The target is a PIN domain-containing nucleic acid-binding protein from Halanaerobium sp. Its binding site is formed by helices and their adjoining loops, where leucine, methionine and tyrosine side chains lie among lysines, glutamates and other polar residues.

Target sequence: MINIYMAKRRLLMNKSNPFLELKNKSVFVDTSAWFALLNKKEQEHAKIKEIYQALLENNNTLIISNQVLGETFTLLRYRIKNNEPPFKFIELINKSMMIKKVFVEEKFEKEALKILKDYQDQKFSYVDATSFAVMNGLELKYALSLDTHFAAAGFIIP

Starting design, a 65-residue minibinder: MTSEERRRRYRERLAGLSRARLQDLLFFALVDRALYASDDDDDDDEEEIAEIEIRIEVIEEILEQ

This is the structural model for those sequences.
């Protein structure tokens, strides 16, 4: 696993009030979570929707990178027959006051490429590596994701 | 639980939220509703659509005050 991520303590969420420790925190939301949110046929759709609504109610800020945005749009368009979900996703990102888009600028790209080189045996996707770089650069601890790579990298999943 | 009890509980849950938070919740509820209009409308969707409509109604009611 990535040493810089292994130093962070992973905390299990309290099931009776799973969002108490997240109050006022920024949460990175990856492609798997956006896809599940916007595809009602996903097995985890209802769970992700409930968490998403609770984050909005709990004064959280949601973070998406331009790389996750592009990957999510493409996945929605390829996997879902009609055009509503991918374009509603774009509307959601552009209109929400609580979702912040972060560009994977040169500094994040350089770190992502280093992560990919240093952990060649860990089949990380390019987008995963950019997500880890953004999370490190912004000191984010929490990710909403169904991808086991985020937990394995030492980020806390709600 | 009755529809009126669900509305009452949801109003309590939304109490004290800023207008910005309520607007984000409303916009997401509208997106959520569109997912069911743009996809297969089978019998299993009726209860979920009804839940979404309650959320929209309650949020709009609060924003009109």
């Amino acid at each position: 696993m990535i040493n810089i991520y292994m130093a962070k303590r992973r905390l299990l969420m309290n099931k009776s009030n799973p969002f108490l420790e997240l109050k006022n925190k920024s949460v990175f939301v990856d492609t798997s979570a956006w896809f599940a949110l916007l595809n009602k046929k996903e097995q985890e759709h209802a769970k992700i929707k409930e968490i998403y609504q609770a984050l909005l109610e709990n004064n959280n800020t949601l973070i998406i990178s331009n790389q996750v945005l592009g990957e999510t749009f493409t996945l929605l368009r390829y996997r879902i027959k009609n055009n509503e979900p991918p374009f509603k996703f774009i509307e959601l990102i552009n209109k929400s006051m609580m979702i912040k888009k972060v560009f994977v600028e040169e500094k994040f790209e350089k770190e992502a490429l280093k992560i990919l080189k240093d952990y060649q045996d860990q089949k990380f996707s390019y987008v995963d590596a950019t997500s880890f770089a953004v999370m490190n650069g912004l000191e984010l601890k929490y990710a909403l994701s169904l991808d086991t790579h985020f937990a394995a990298a030492g980020f806390i999943i709600p | 639980m009755t529809s009126e009890e669900r509305r009452r509980r949801y109003r309590e849950r939304l109490a004290g939220l800023s207008r910005a938070r309520l607007q984000d919740l409303l916009f997401f509820a509208l997106v959520d509703r569109a997912l069911y209009a743009s996809d297969d409308d089978d019998d299993d969707d009726e209860e979920e659509i009804a839940e979404i409509e309650i959320r929209i109604e309650v949020i709009e009611e609060i924003l009109e005050q």

The binder meets the target mainly through helix 2, which runs from target M97 and M98 at one end, past L56, Y52 and L92, to L38 and P85 at the other. Binder helix 1 lies beside target E57, while an acidic loop and helix 3 face target K40 and K49. All structures and outcomes here come from computational prediction, and none has been tested in the laboratory. Each trial mutates the current lead, initially the starting design, and is compared with it.

## Trial 1: L35F

Binder L35, near the end of helix 2, rests against target L38 and P85. With phenylalanine in its place, predicted affinity is much lower. The ring touches the same residues, so the contacts alone do not explain the loss. One possibility is that this spot suits the branched shape of leucine and has trouble accommodating a larger, flat side chain.

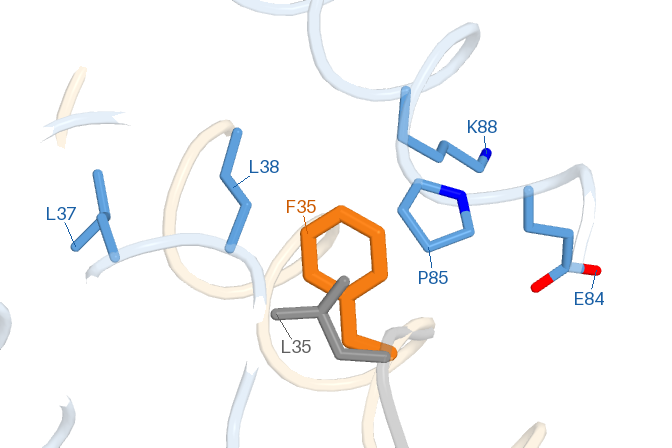
L35F near target L37, L38, E84, P85 and K88, with the old side chain in gray, the new one in orange and target residues in blue. Dashes in these pictures mark polar contacts in a single prediction; the discussion ignores those that don't recur across predictions.

## Trial 2: D24H

Binder D24, on helix 2, lies against the target loop from S96 to M98, hydrogen bonding to S96 and to the backbone of M97 and M98. The histidine variant is far less likely to bind, by the model, and cannot be placed reliably on the target. A compact carboxylate is well suited to accepting hydrogen bonds from a loop, and a bulkier, largely neutral ring probably cannot reproduce that arrangement.

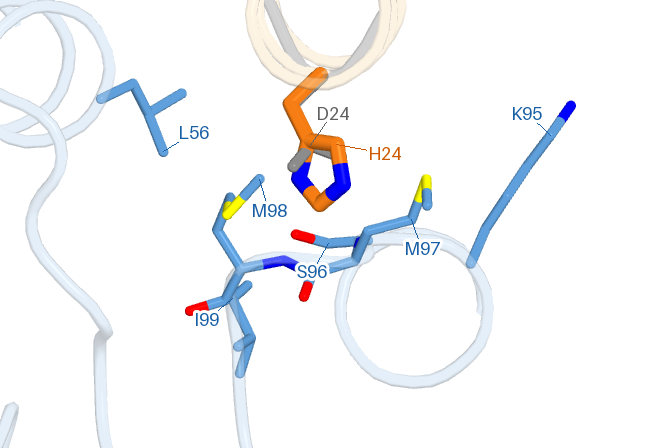
D24H, with the variant superimposed on the earlier design's pose, beside target L56, K95, S96, M97 and M98.

## Trial 3: F28M

In the middle of helix 2, binder F28 sits among target L37, K49, Y52 and Q53. Changing it to methionine reduces predicted binding. M28 keeps L37 and Y52 but loses K49 and Q53, and a salt bridge that appears between binder D39 and target K41 does not make up the difference. A slender hydrophobic chain seems to fill this space less well than a broad ring.

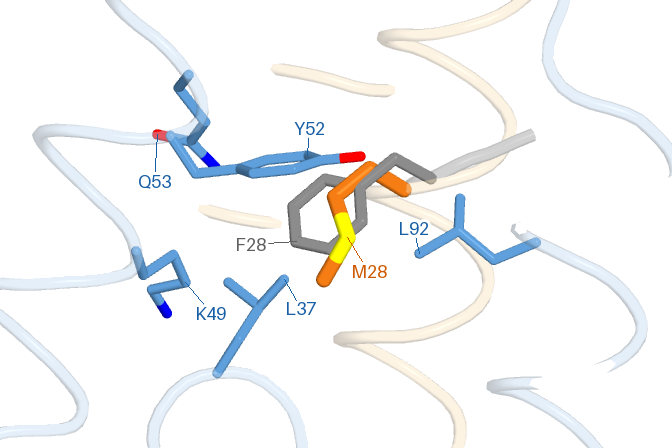
F28M among target L37, K49, Y52, Q53 and L92.

## Trial 4: F28K

Here lysine replaces the binder's F28 ring and its contacts with target L37, K49, Y52 and Q53. The mutation is predicted to destabilize the complex severely. Like methionine, lysine retains only L37 and Y52, and binder D32 also stops nestling against target K49. The greater penalty probably comes from putting a positive charge in a partly hydrophobic site, near the target's own K49.

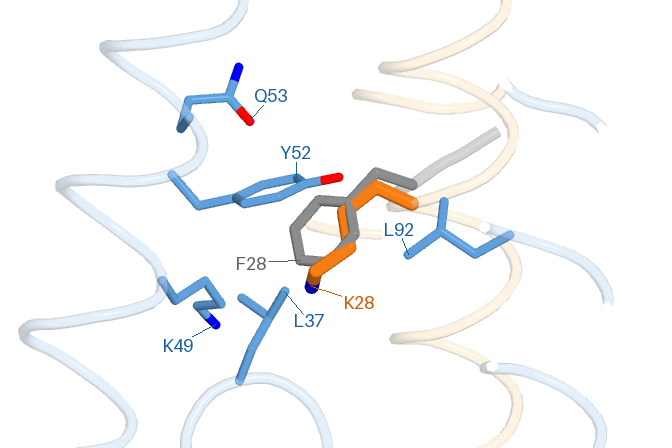
F28K among target L37, K49, Y52, Q53 and L92.

## Trial 5: D45N

Binder D45, on helix 3, forms a salt bridge with target K40. Swapping it for neutral asparagine leaves predicted binding essentially unchanged. The bridge is gone and N45 only grazes the lysine. This pairing appears to contribute little, as is common where water competes for both charges, and the mutation is not kept.

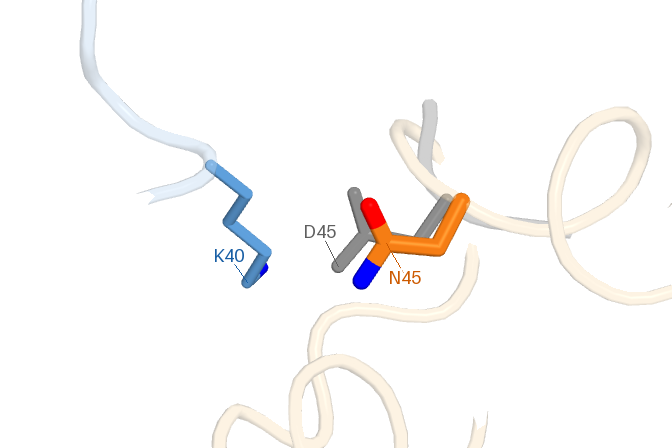
D45N beside target K40.

## Trial 6: L25M

Binder L25, on helix 2, leans on target L56 and E57. With methionine there, predicted affinity is about the same. M25 reaches the same partners, which suggests that either hydrophobic side chain can cover this surface. The starting design remains the current lead.

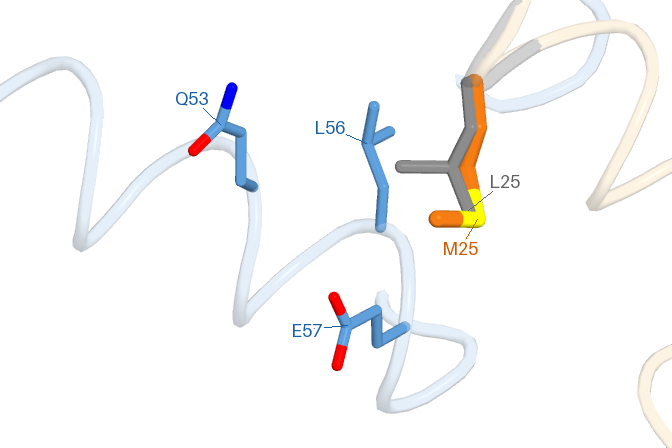
L25M beside target Q53, L56 and E57.

## Trial 7: F27L

The ring of binder F27, on helix 2, lies across target E91, L92 and K95. Replacing it with leucine is predicted to boost binding. L27 keeps L92 and K95, gives up E91 and now touches S96. The smaller side chain may settle more closely beside the loop that binder D24 engages, while taking nonpolar bulk away from a glutamate. F27L is carried forward in the current lead.

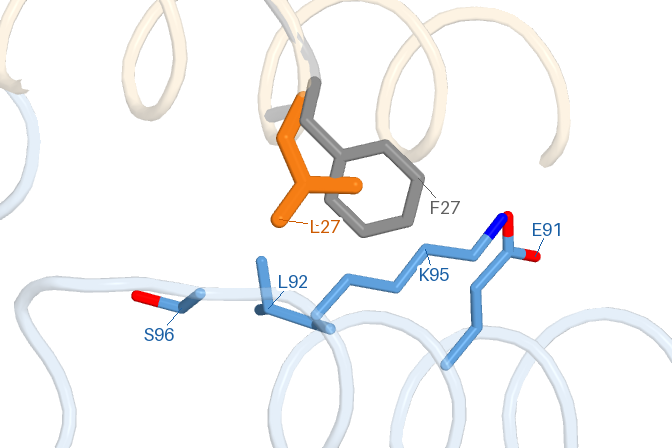
F27L beside target E91, L92, K95 and S96.

## Trial 8: D24S

In the current lead, binder D24 hydrogen bonds to target S96 and the M97 backbone, and also contacts M98. Serine at this position is predicted to diminish binding sharply. The binder adopts a different pose, in which S24 merely brushes L56 and M98. Since both a larger and a smaller polar residue upset the complex, the reach and charge of aspartate probably help fix helix 2 in place.

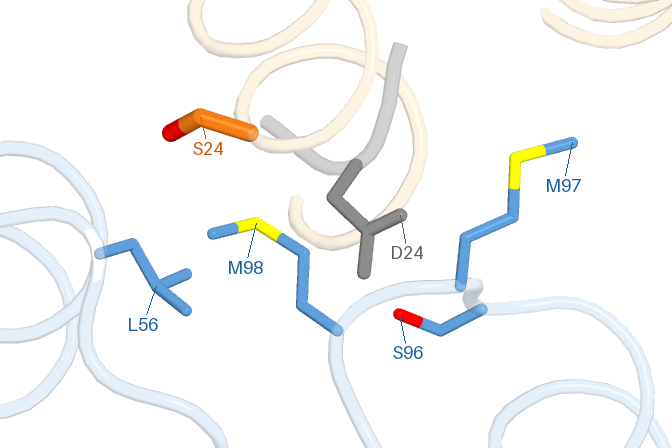
D24S near target L56, S96, M97 and M98.

## Trial 9: S38D

Binder S38, in the loop after helix 2, makes only glancing contact with target N82. Predicted binding holds steady when it becomes aspartate. D38 is just as loosely associated with N82, so the added charge appears to find no useful partner. Serine stays.

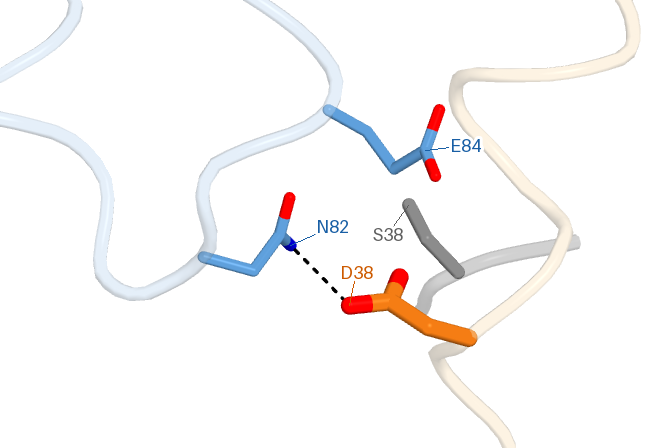
S38D near target N82 and E84.

## Trial 10: L35K

This trial puts lysine at binder position 35, where leucine contacts target L38 and P85. Predicted affinity is far lower. K35 still touches L38, gains contact with H45, and hydrogen bonds to H45 and the L37 backbone, but it leaves P85. The salt bridge from binder E48 to target K49 also disappears. The new polar contacts probably cannot repay the loss of a snug hydrophobic fit. Together with L35F, this suggests that both shape and nonpolar character matter here.

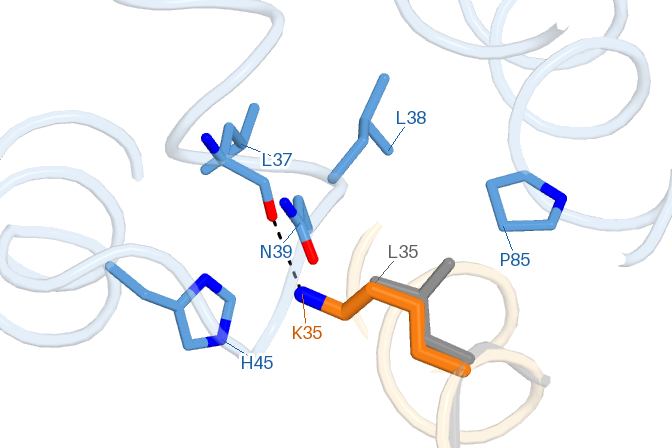
L35K among target L37, L38, N39, H45 and P85.

## Trial 11: L25M

L25M is now tried in a binder carrying F27L, where L25 still rests on target L56 and E57. The model shows no appreciable change in binding. M25 keeps both partners. Nearby, binder R21 gains contact with target L56 and binder D24 with target M97, while binder L17 loses target E57. These shifts seem either minor or offsetting, and leucine is retained.

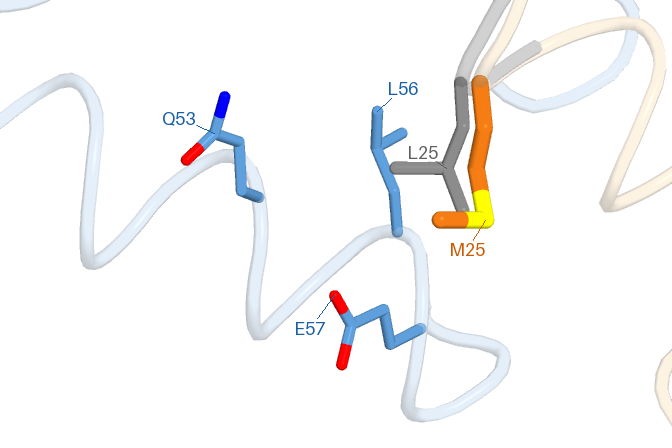
L25M in the F27L background, beside target Q53, L56 and E57.

## Trial 12: A20M

At the start of helix 2, binder A20 only just reaches target M98. Lengthening it to methionine leaves predicted affinity about where it was. M20 lies against target M97, binder R13 gains a salt bridge with target E50, and binder R21 loses its hydrogen bond to the target's L56 backbone. Extra hydrophobic contact at this edge may be too exposed to add much, and the mutation is set aside.

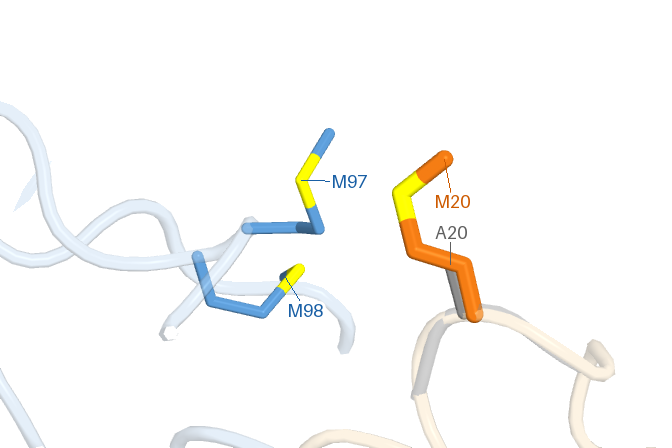
A20M beside target M97 and M98.

## Trial 13: L14V

Binder L14, on helix 1, is in marginal contact with target E57. The valine variant is about as likely to bind as the current lead, by the model. V14 likewise skims E57, consistent with a peripheral role. The bridge between binder R13 and target E50 appears again, and binder R21 loses its hydrogen bonds to the backbone of target N59 and N60. Leucine stays.

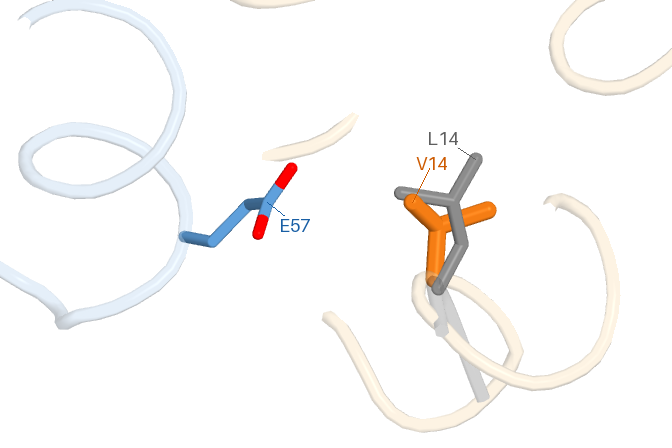
L14V near target E57.

## Trial 14: F28W

Tryptophan takes the place of binder F28 amid target L37, K49, Y52 and Q53. Predicted binding is effectively unchanged. W28 preserves all these contacts and adds a hydrogen bond to Q53. Set beside the methionine and lysine results, this suggests that a broad aromatic face is what the site needs. The larger ring brings no net gain, so phenylalanine remains.

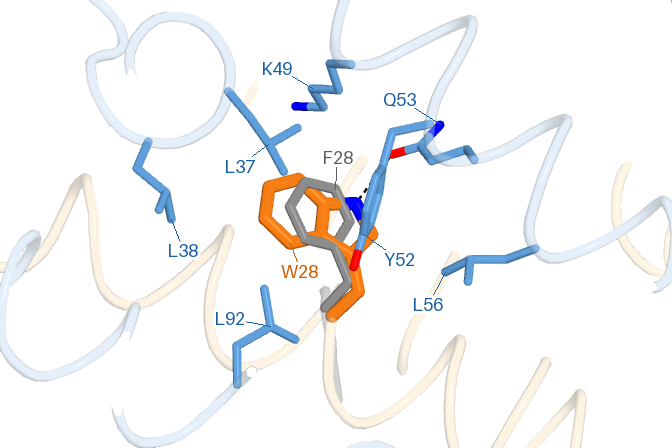
F28W among target L37, L38, K49, Y52, Q53, L56 and L92.

## Trial 15: R21Q

Binder R21, early in helix 2, hydrogen bonds to target N59 and the backbone of L56, N59 and N60, and lies against N59, N60 and M98. With glutamine there, predicted binding is improved. Q21 hydrogen bonds to the backbone of L56 and E57 and still touches N59 and M98. A shorter, neutral amide may cap the end of this target helix with less cost in flexibility and desolvation than arginine. Binder R13 also bridges to target E50, but that pairing accompanied no gain with A20M or L14V and is a doubtful explanation. R21Q joins F27L in the current lead.

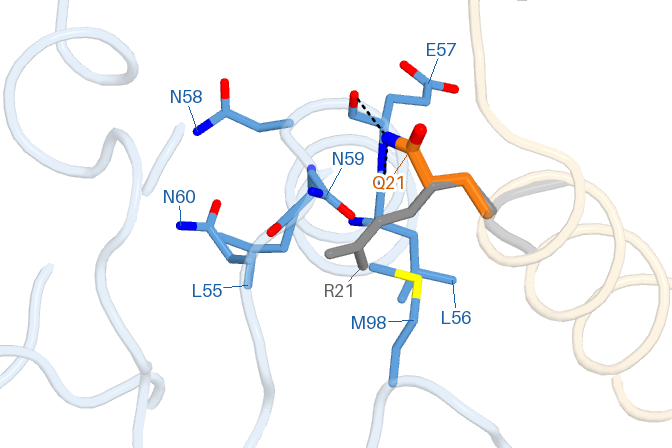
R21Q beside target L56, E57, N58, N59, N60 and M98.

## Trial 16: D39E

In the acidic loop, binder D39 touches target K40 and forms a salt bridge with it. Extending it to glutamate makes little difference to predicted affinity. E39 has no lasting contact with the target. As with D45N, an individual bridge to K40 seems dispensable, and the current lead stands.

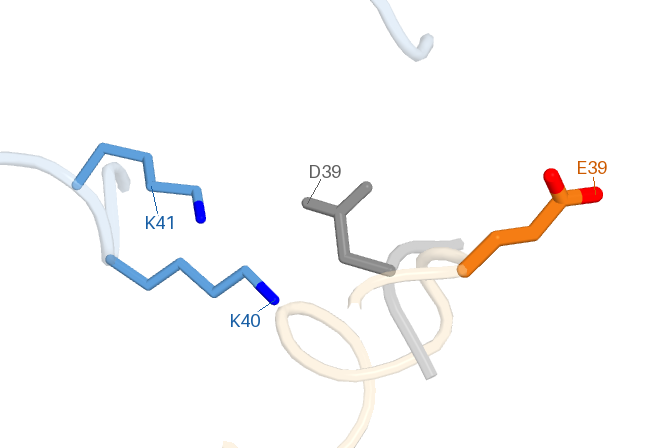
D39E near target K40 and K41.

## Trial 17: A34D

Binder A34, late in helix 2, sits against target K88. Aspartate is predicted to neither stabilize nor destabilize the complex noticeably. D34 keeps the contact and adds a salt bridge to K88. Hydrogen bonds appear from binder D24 to the target's M98 backbone and from binder Y36 to target H45, while binder V31 loses target K88 and binder R55 loses its hydrogen bond to target Q53. The gains and losses may cancel, and alanine is kept.

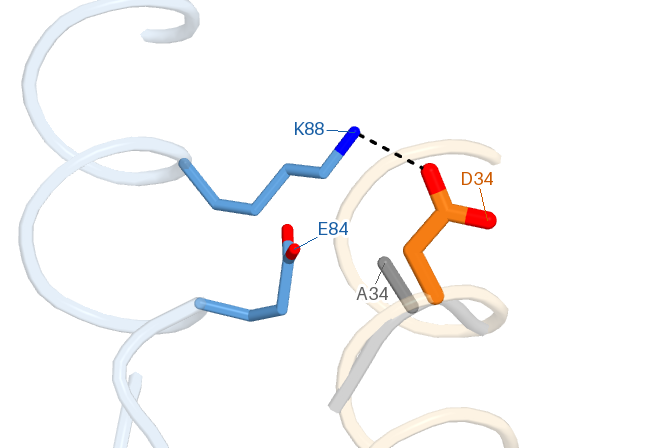
A34D beside target E84 and K88.

## Trial 18: E46V

Binder E46, on helix 3, makes no consistent contact with the target. With valine substituted, predicted binding stays level. V46 does not engage the target either, which probably explains why removing the charge matters so little. The mutation is not adopted.

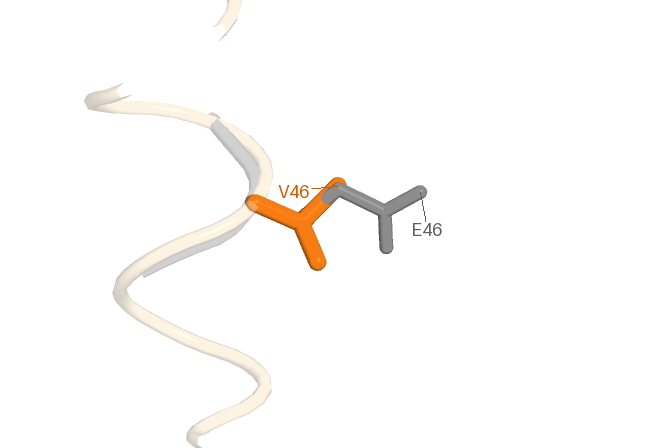
E46V, with no target residue close enough to be drawn.

## Trial 19: D43E

Binder D43, also on helix 3, has no regular partner on the target. Predicted affinity is much the same with glutamate. E43 also stays clear of the interface, as might be expected of a conservative change at this position. Binder D24 gains a hydrogen bond to the target's M98 backbone without evident benefit, and the current lead is retained.

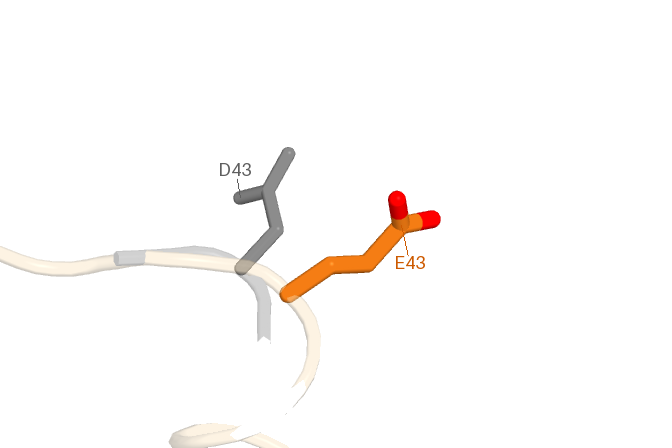
D43E, with no target residue near enough to be shown.

## The final design

The best design overall is R21Q/F27L. Its predicted affinity is much higher than that of the starting design, and its interface is modelled with confidence.

Final sequence: MTSEERRRRYRERLAGLSRAQLQDLLLFALVDRALYASDDDDDDDEEEIAEIEIRIEVIEEILEQ

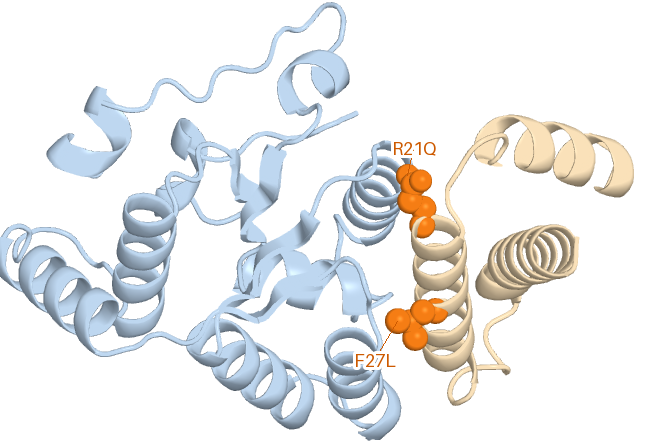
The whole final complex, with the target in pale blue, the binder in pale orange and the mutated side chains, R21Q/F27L, as orange spheres.

## What this target wants

The predictions favor a binder whose helix 2 carries the interface through positions 24, 28 and 35. Position 24 calls for aspartate, hydrogen bonding to target S96 and the adjacent loop backbone. Position 28 needs an aromatic ring, phenylalanine or tryptophan, spanning target L37, K49, Y52 and Q53. Position 35 does best with leucine against target L38 and P85. The substitutions to avoid are histidine or serine at 24, methionine or lysine at 28, and phenylalanine or lysine at 35.

Around these anchors, the model prefers smaller side chains at binder positions 21 and 27: glutamine over arginine against the backbone of target L56 and E57, and leucine over phenylalanine beside target L92, K95 and S96. Position 25 accepts either leucine or methionine.

The substitutions tried at binder positions 14, 20, 34, 38, 39, 43, 45 and 46 hardly move predicted binding. Neither adding a salt bridge to target K88 nor removing one to K40 makes a clear difference, and extra contacts alone are a poor guide. The predictions instead favor side chains closely matched in size and chemistry to the target surface along helix 2.